User: The target is large ribosomal subunit protein bL21 from Chlamydia trachomatis serovar L2.

Target sequence: MEPYAVIQTGNKQYQVRKGDVIDVELLDGISEENKEVLFQDVLFTFDGEKASVGAPTVGNAVVKGELVSFVRGEKVVAYKYKKRKNYHKKIGHRQNYLRVKISDLVM

Starting nanobody, numbered sequentially: QVQLVESGGGSVQAGGSLRLSCAASGSVSSIGRYGWFRQAPGKEREGVAALVTKTGEPYYADSVKGRFTVSLDNAKNTVYLQMNSLKPEDTALYYCAAARFVLLGSLDPKDFGYWGQGTQVTVSA

The two are predicted to dock like this:
């Protein structure tokens, strides 16, 4: 069976294999100079034969990725009701994402 | 939240050495990378060194390679910058920084979300 890992970033979990492309939430700022991403919070690994379960993380495991692009997410709109008013008050915000190609699972 | 407190700055003659410390507190388990930055008067803040917390992998600006060493004491949540063979152009306010997201090979301040207040290093000719 193909190796894979489960990583956690931005309070979300991702099951990833080498070559996968994922969109992860931007936690800090981002410059255009960076090309390589490291995910250190690895919750689970499968190396093709043996699984390791983190407690809470698998201690030696990291997942490497290459930054593909900065992706500006769709605007998230929240409606709030107000007493006797225009019912269309919108509060929007955007989430920014990094598109990352998984380059290596280091188990 | 993460708090960073630098110490160890001071005055030294060219050729001398200093060791900077940065004590991290708060949600330190969320930190994936520490960095050292510096800013001289009239110049932009520039990256000096960075270190990945889990692997210990360091990265250095070309201007300090071979002279500066970054290290981490996980038991004390303290990152160090050993500065040897100091030059007058190393004079600056030095900042400790931290990031939750690990971007390898980066010394850009935009990639770091937490900052200390800085410690002054002055190198006289």
């Amino acid at each position: 069976m193909e190796p894979y890992a489960v990583i956690q970033t931005g309070n979300k979990q991702y099951q990833v294999r080498k070559g996968d492309v994922i969109d992860v939430e931007l936690l800090d700022g981002i410059s255009e100079e960076n090309k390589e991403v490291l995910f250190q919070d690895v919750l689970f690994t499968f190396d093709g034969e043996k699984a390791s379960v983190g407690a809470p993380t698998v201690g030696n495991a990291v997942v490497k990725g290459e930054l593909v692009s900065f992706v500006r997410g769709e605007k998230v709109v929240a409606y709030k009701y107000k007493k006797r008013k225009n019912y269309h008050k919108k509060i929007g915000h955007r989430q920014n994402y990094l598109r990352v190609k998984i380059s290596d699972l280091v188990m | 939240q993460v708090q960073l407190v630098e110490s160890g700055g001071g005055s030294v003659q060219a050729g001398g050495s200093l060791r900077l410390s940065c004590a991290a507190s708060g949600s330190v388990s969320s930190i994936g990378r520490y960095g050292w930055f510096r800013q001289a008067p009239g110049k932009e803040r520039e990256g000096v060194a960075a270190l990945v917390t889990k692997t210990g992998e360091p990265y250095y600006a070309d201007s300090v390679k071979g002279r500066f060493t970054v290290s981490l004491d996980n038991a004390k949540n303290t990152v160090y910058l050993q500065m040897n063979s100091l030059k007058p152009e190393d004079t600056a306010l030095y900042y400790c920084a931290a990031a939750r997201f690990v971007l390898l090979g980066s010394l850009d301040p935009k990639d770091f979300g937490y900052w200390g207040q800085g410690t002054q290093v002055t190198v006289s000719a």

Advisor: All structures and binding outcomes here are predicted from modeled complexes, not measured.

User: What happens with isoleucine in place of the binder's Val102 and threonine in place of Ser106?

Advisor: Computed binding goes down sharply. In CDR3, Val102 makes a backbone hydrogen bond with target Leu38 and rests against Leu38 and Gln40, while Ser106 has no steady contact. The mutant cannot be placed reliably on the target, so its contacts are unknown.

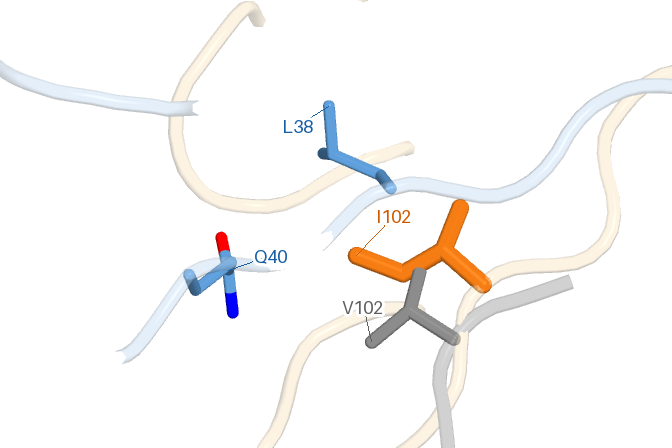
Isoleucine in place of Val102, with the old side chain gray, the new one orange, and target Leu38 and Gln40 blue. Here and below, any dashes link polar atoms that lie close in one sampled model; the text counts only contacts that most of the models share.

User: What about threonine in place of Val52 and phenylalanine in place of Leu104?

Advisor: This pair is predicted to impair binding severely. Val52, in CDR2, only grazes target Leu38 and Gln40. Leu104, in CDR3, pairs its backbone with target Glu36 and lies against Glu36 and Leu38. A rigid ring may fit poorly on that strand, but there is no dependable model to confirm it.

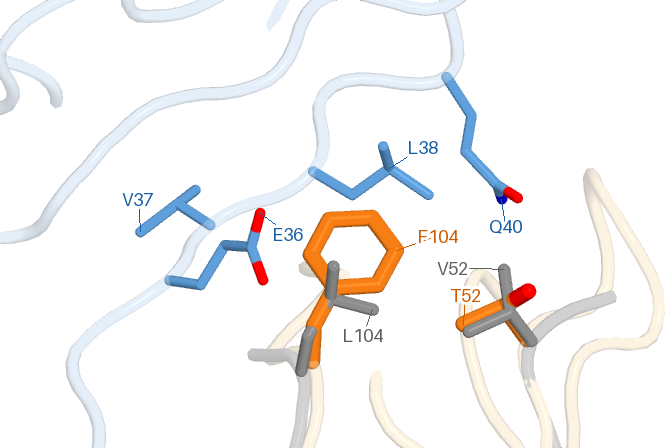
Phenylalanine in place of Leu104 and threonine in place of Val52, overlaid on the baseline pose near target Glu36, Leu38 and Gln40.

User: And asparagine in place of Thr53, with tryptophan in place of Ala99?

Advisor: Computed binding falls far below the baseline, and the binding position becomes uncertain. Thr53 in CDR2 hydrogen-bonds to target Gln40, and Ala99 in CDR3 sits just within reach of target Asp28. A disrupted bond or crowding by tryptophan could be responsible.

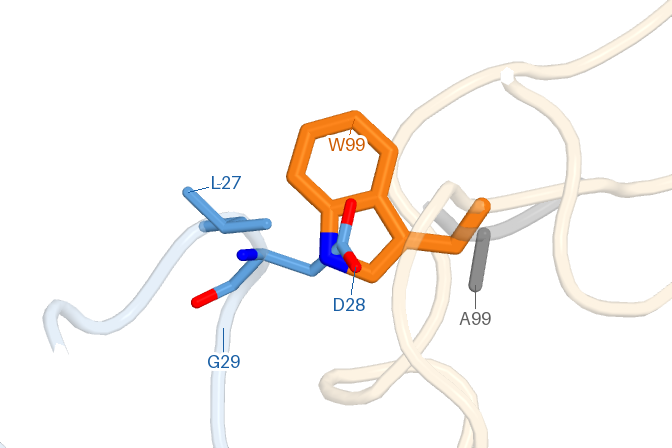
Tryptophan in place of Ala99, overlaid on the baseline pose beside target Leu27, Asp28 and Gly29.

User: How does tyrosine in place of Ala99 fare with threonine in place of Ser106?

Advisor: It is predicted to impair binding greatly, leaving no trustworthy complex. Ala99 only brushes target Asp28 and Ser106 has no lasting partner, so the old contacts do not explain the loss. The substitutions may disturb the shape of CDR3.

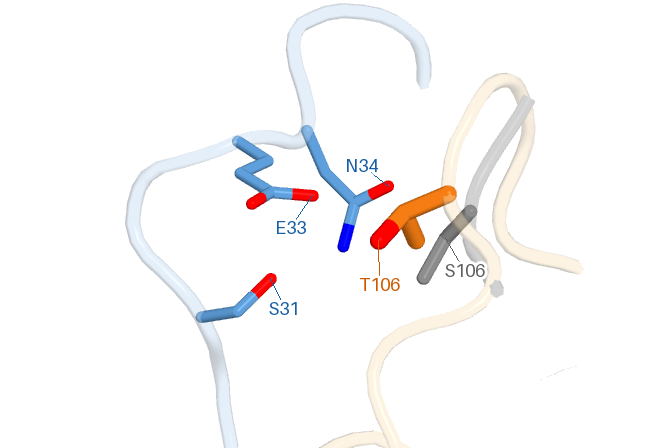
Threonine in place of Ser106, overlaid on the baseline pose near target Ser31, Glu33 and Asn34.

User: What about glutamine in place of both Val52 and Ser106?

Advisor: Computed binding drops steeply, and the mutant has no well-defined placement. Between them, the original residues offer only Val52's faint contact with target Leu38 and Gln40, so the cause is unclear. The starting design remains the baseline.

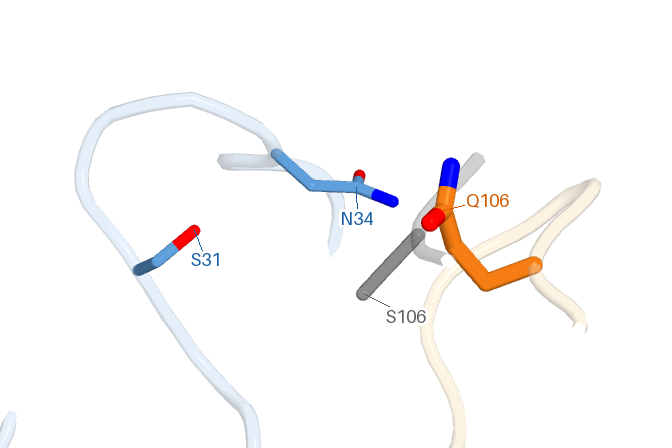
Glutamine in place of Ser106, with target Ser31 and Asn34.

User: What does leucine in place of Phe101 do?

Advisor: It is predicted to improve binding, and this mutant becomes the baseline. Phe101 in CDR3 sits in a hydrophobic patch formed by target Val24, Leu27, Val37, Phe39 and Leu98. Leucine keeps Leu27, Val37 and Phe39, along with the backbone hydrogen bond to target Asp28. Since it reaches less of the patch, the gain may reflect an easier fit for a smaller, more flexible side chain.

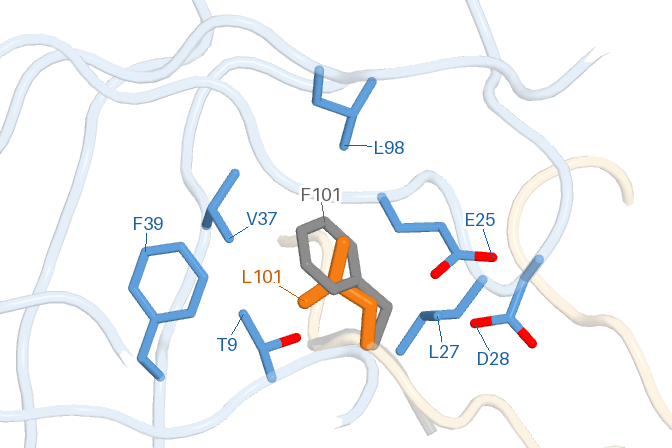
Leucine in place of Phe101, among target Leu27, Asp28, Val37, Phe39 and Leu98.

User: And histidine in place of Gly32, with isoleucine in place of Thr55?

Advisor: Computed binding goes up, and both substitutions enter the baseline. In CDR1, His32 keeps glycine's backbone hydrogen bond to target Gln40 and also leans against that residue. In CDR2, Ile55 retains threonine's light contact with target Gln40 and Val62 and now skims Leu38. Binder Val52 settles against Gln40 as Val102 leaves it, and binder Asp108 is no longer near the like charge of target Glu33. Neither substitution can be credited alone.

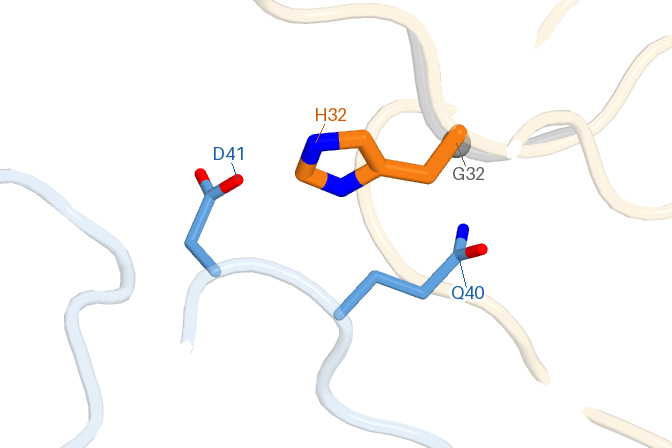
Histidine in place of Gly32, beside target Gln40 and Asp41.

User: What about lysine in place of Leu103 and tryptophan in place of Phe112?

Advisor: Together they are predicted to impair binding heavily, with no reliable arrangement of the complex. Within the baseline's CDR3, Leu103 nestles against target Ile30, Asn34 and Val37, while Phe112 just reaches target Asp28. Burying a charge beside isoleucine and valine is probably costly, though the larger tryptophan may contribute.

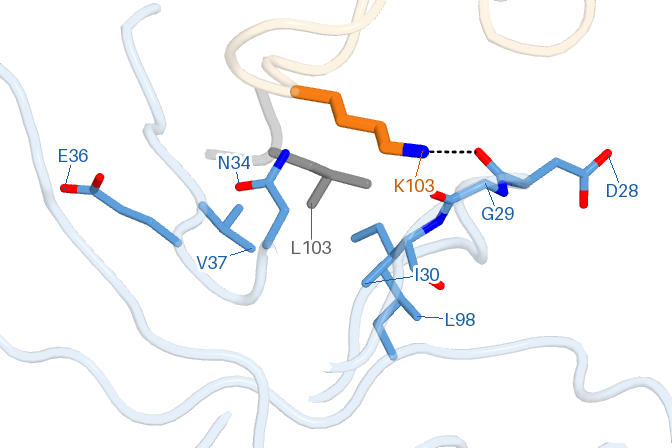
Lysine in place of Leu103, near target Ile30, Asn34 and Val37.

User: What happens if phenylalanine returns in place of Leu101?

Advisor: Computed binding goes down, so leucine stays. The ring keeps the backbone bond to target Asp28 and the contact with Phe39, and reaches Val24 and Leu98, but gives up Val37. Elsewhere, binder Val52 loses target Gln40, binder Leu103 loses target Val37, and binder Lys110 loses its backbone bond with target Gly29. Leucine is thus favored in both backgrounds, perhaps because the ring shifts its neighbors.

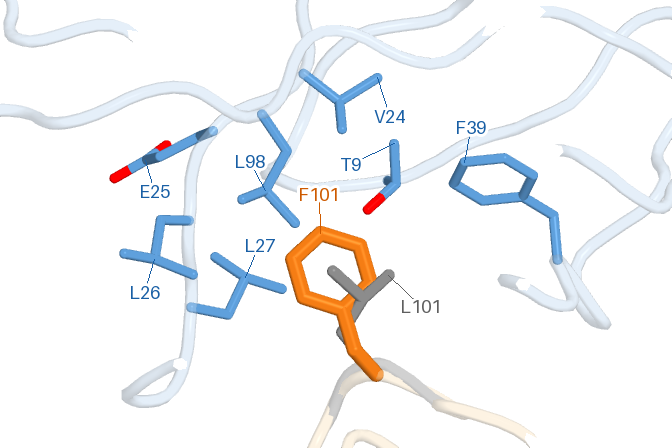
Phenylalanine in place of Leu101, with target Val24, Phe39 and Leu98.

User: How about arginine in place of Ile55, histidine in place of Arg100 and methionine in place of Leu104?

Advisor: Computed binding goes down a long way. Arg55 gains hydrogen bonds to target Gln40 and Asn60 and closer contact with Val62. His100 stays against target Leu27 and Asp28, but lacks arginine's salt bridge to Asp28 and its bond to the Leu27 backbone. Met104 keeps the backbone pairing with target Glu36 but not Lys35. Binder Lys54 also loses bonds to target Val58, Gly59 and Ala61. These polar losses plausibly outweigh the gains.

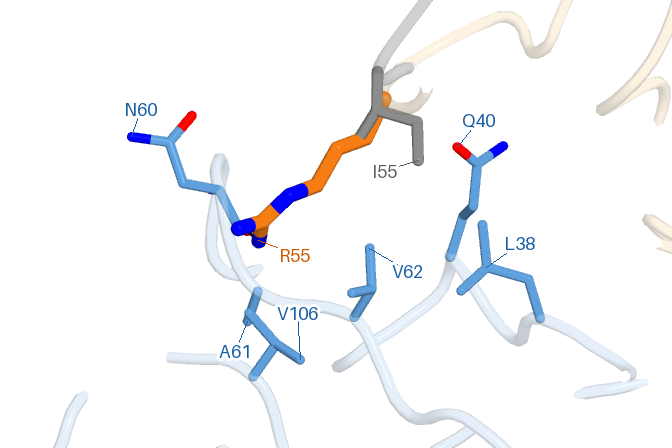
Arginine in place of Ile55, near target Gln40, Asn60 and Val62.

User: And serine in place of Lys54, isoleucine in place of Val102 and serine in place of Asp111?

Advisor: The combination is predicted to impair binding severely, and its geometry is unresolved. Lys54 in CDR2 hydrogen-bonds to the target backbone at Gln40, Val58, Gly59 and Ala61, and Asp111 in CDR3 bonds to target Ser31 and Asn34. Short, uncharged serines are unlikely to reproduce those interactions. Isoleucine also adds bulk where Val102 meets target Leu38.

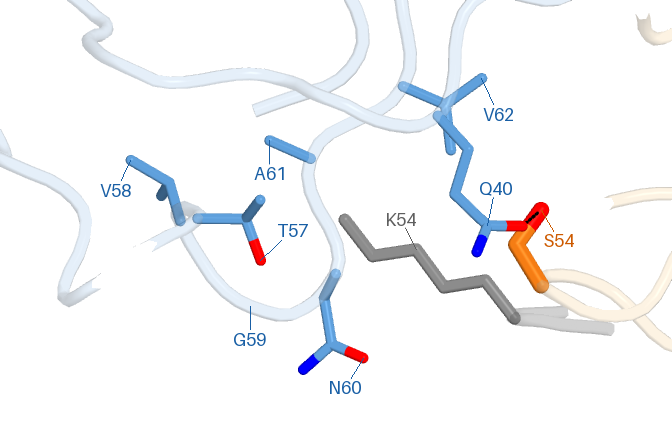
Serine in place of Lys54, with target Gln40 and Thr57 through Val62.

User: What about glycine in place of His32, glutamine in place of Arg33 and phenylalanine in place of Leu103?

Advisor: This mutant is predicted to improve binding and becomes the baseline. Phe103 keeps leucine's contacts with target Ile30 and Val37 and trades Asn34 for Lys35 and Leu98. Gly32 retains the backbone bond to target Gln40 without histidine's packing, and binder position 33 has no steady contact either way. Binder Val52 eases away from Gln40, and Lys110 loses its bond with target Gly29. Fuller hydrophobic coverage by the ring is a plausible explanation, but no mutant isolates it.

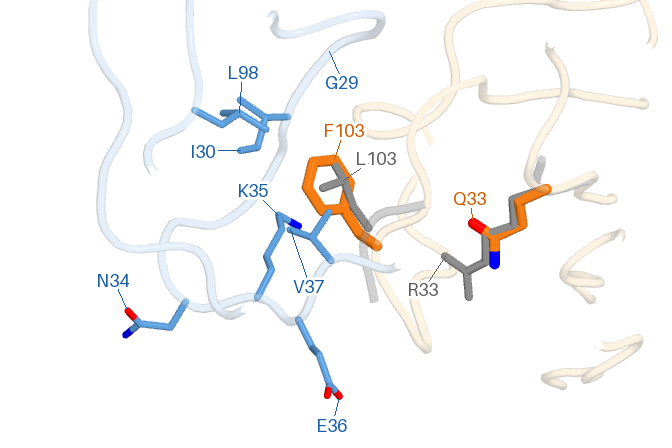
Phenylalanine in place of Leu103 and glutamine in place of Arg33, with target Ile30, Lys35, Val37 and Leu98.

User: What does lysine in place of Val102 do?

Advisor: Computed binding plunges, and no credible placement emerges. Valine lies against target Leu38 and pairs with its backbone. Its compact, branched side chain suits an extended strand, so a long, charged lysine probably upsets both the packing and the pairing.

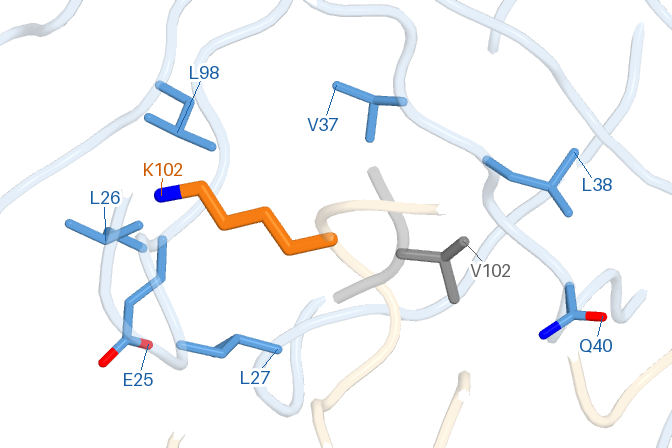
Lysine in place of Val102, overlaid on the baseline pose near target Val37, Leu38 and Gln40.

User: And asparagine in place of Thr53, tyrosine in place of Arg100 and leucine in place of Val102?

Advisor: These are predicted to impair binding greatly, and the new contacts cannot be assigned. Thr53 now only skims target Gln40. Tyrosine cannot replace Arg100's salt bridge with target Asp28, and leucine may suit the strand pairing at target Leu38 less well than valine. Their separate effects are unknown.

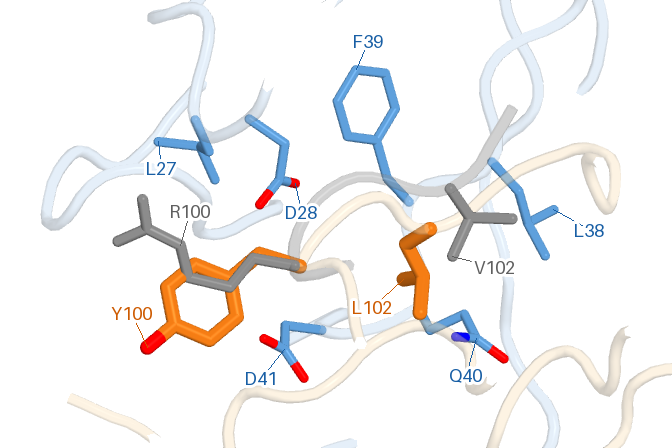
Leucine in place of Val102 and tyrosine in place of Arg100, overlaid on the baseline pose near target Leu27, Asp28 and Leu38.

User: How does threonine in place of Val52 fare with asparagine in place of Ala99?

Advisor: Computed binding goes down sharply. Thr52 grazes target Leu38 and Gln40 as valine does. Asn99 presses more closely on target Asp28 than alanine, and binder Arg100 adds packing there. However, binder Leu101 loses its backbone bond to Asp28 and its hold on target Val37 and Phe39, meeting Leu26 instead. The pair seems to pull this hydrophobic anchor out of its seat.

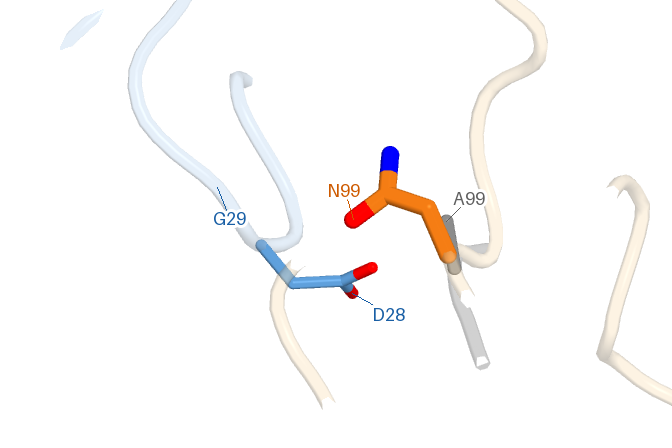
Asparagine in place of Ala99, beside target Asp28 and Gly29.

User: What about glutamine in place of Asp108 and histidine in place of Lys110?

Advisor: Computed binding is essentially unchanged, and the baseline stays. Both CDR3 positions still touch target Ser31, and His110 preserves the backbone bond with target Ile30. These contacts apparently do not require the original pair of charges.

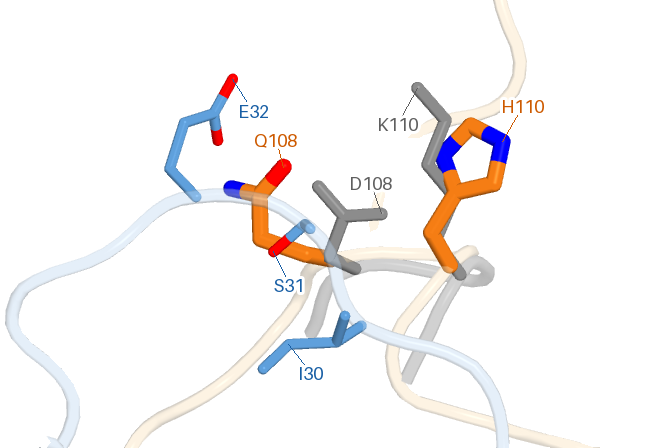
Histidine in place of Lys110 and glutamine in place of Asp108, with target Ile30, Ser31 and Glu32.

User: Which design comes out best overall?

Advisor: The best predicted design is: QVQLVESGGGSVQAGGSLRLSCAASGSVSSIGQYGWFRQAPGKEREGVAALVTKIGEPYYADSVKGRFTVSLDNAKNTVYLQMNSLKPEDTALYYCAAARLVFLGSLDPKDFGYWGQGTQVTVSA

It carries glutamine in place of Arg33, isoleucine in place of Thr55, leucine in place of Phe101 and phenylalanine in place of Leu103. Its computed binding is far above that of the start, and its interface is modeled with confidence.

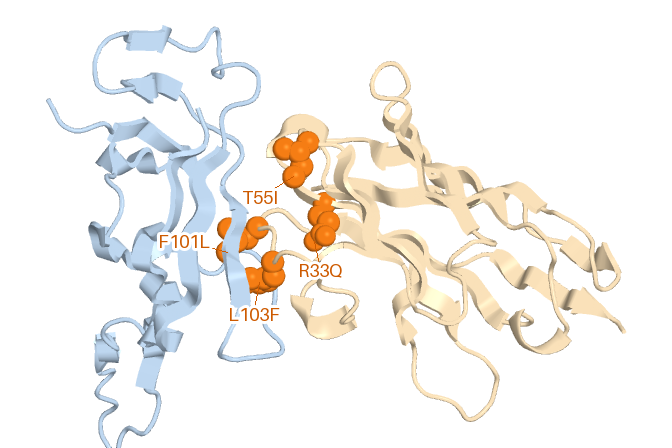
The final complex, with the target pale blue, the binder pale orange and side chains that differ from the start as orange spheres.

User: What does this target want from a binder?

Advisor: The predictions favor a CDR3 that pairs with the target strand at Glu36 and Leu38, through binder Leu104 and a compact Val102. Beside them, hydrophobic side chains cover the patch around target Val37. Leucine is preferred to phenylalanine at binder position 101, while the best design has phenylalanine at 103.

Polar contacts surround this core. Binder Arg100 supplies a positive charge for target Asp28, Asp111 engages target Ser31 and Lys35, and Gly32, Lys54 and Ile55 hydrogen-bond to target Gln40. Binder positions 108 and 110 tolerate the polar replacements tried.

The predictions argue most directly against lysine at 102. On the weaker evidence of combined substitutions, they also disfavor a charge at 103, larger residues at 99, polar residues at 52, and replacing Lys54, Arg100, Leu104 or Asp111. Changes to Thr53 and Ser106 appear only in mutants with much lower computed binding, so a residue with little target contact should not be assumed free to change.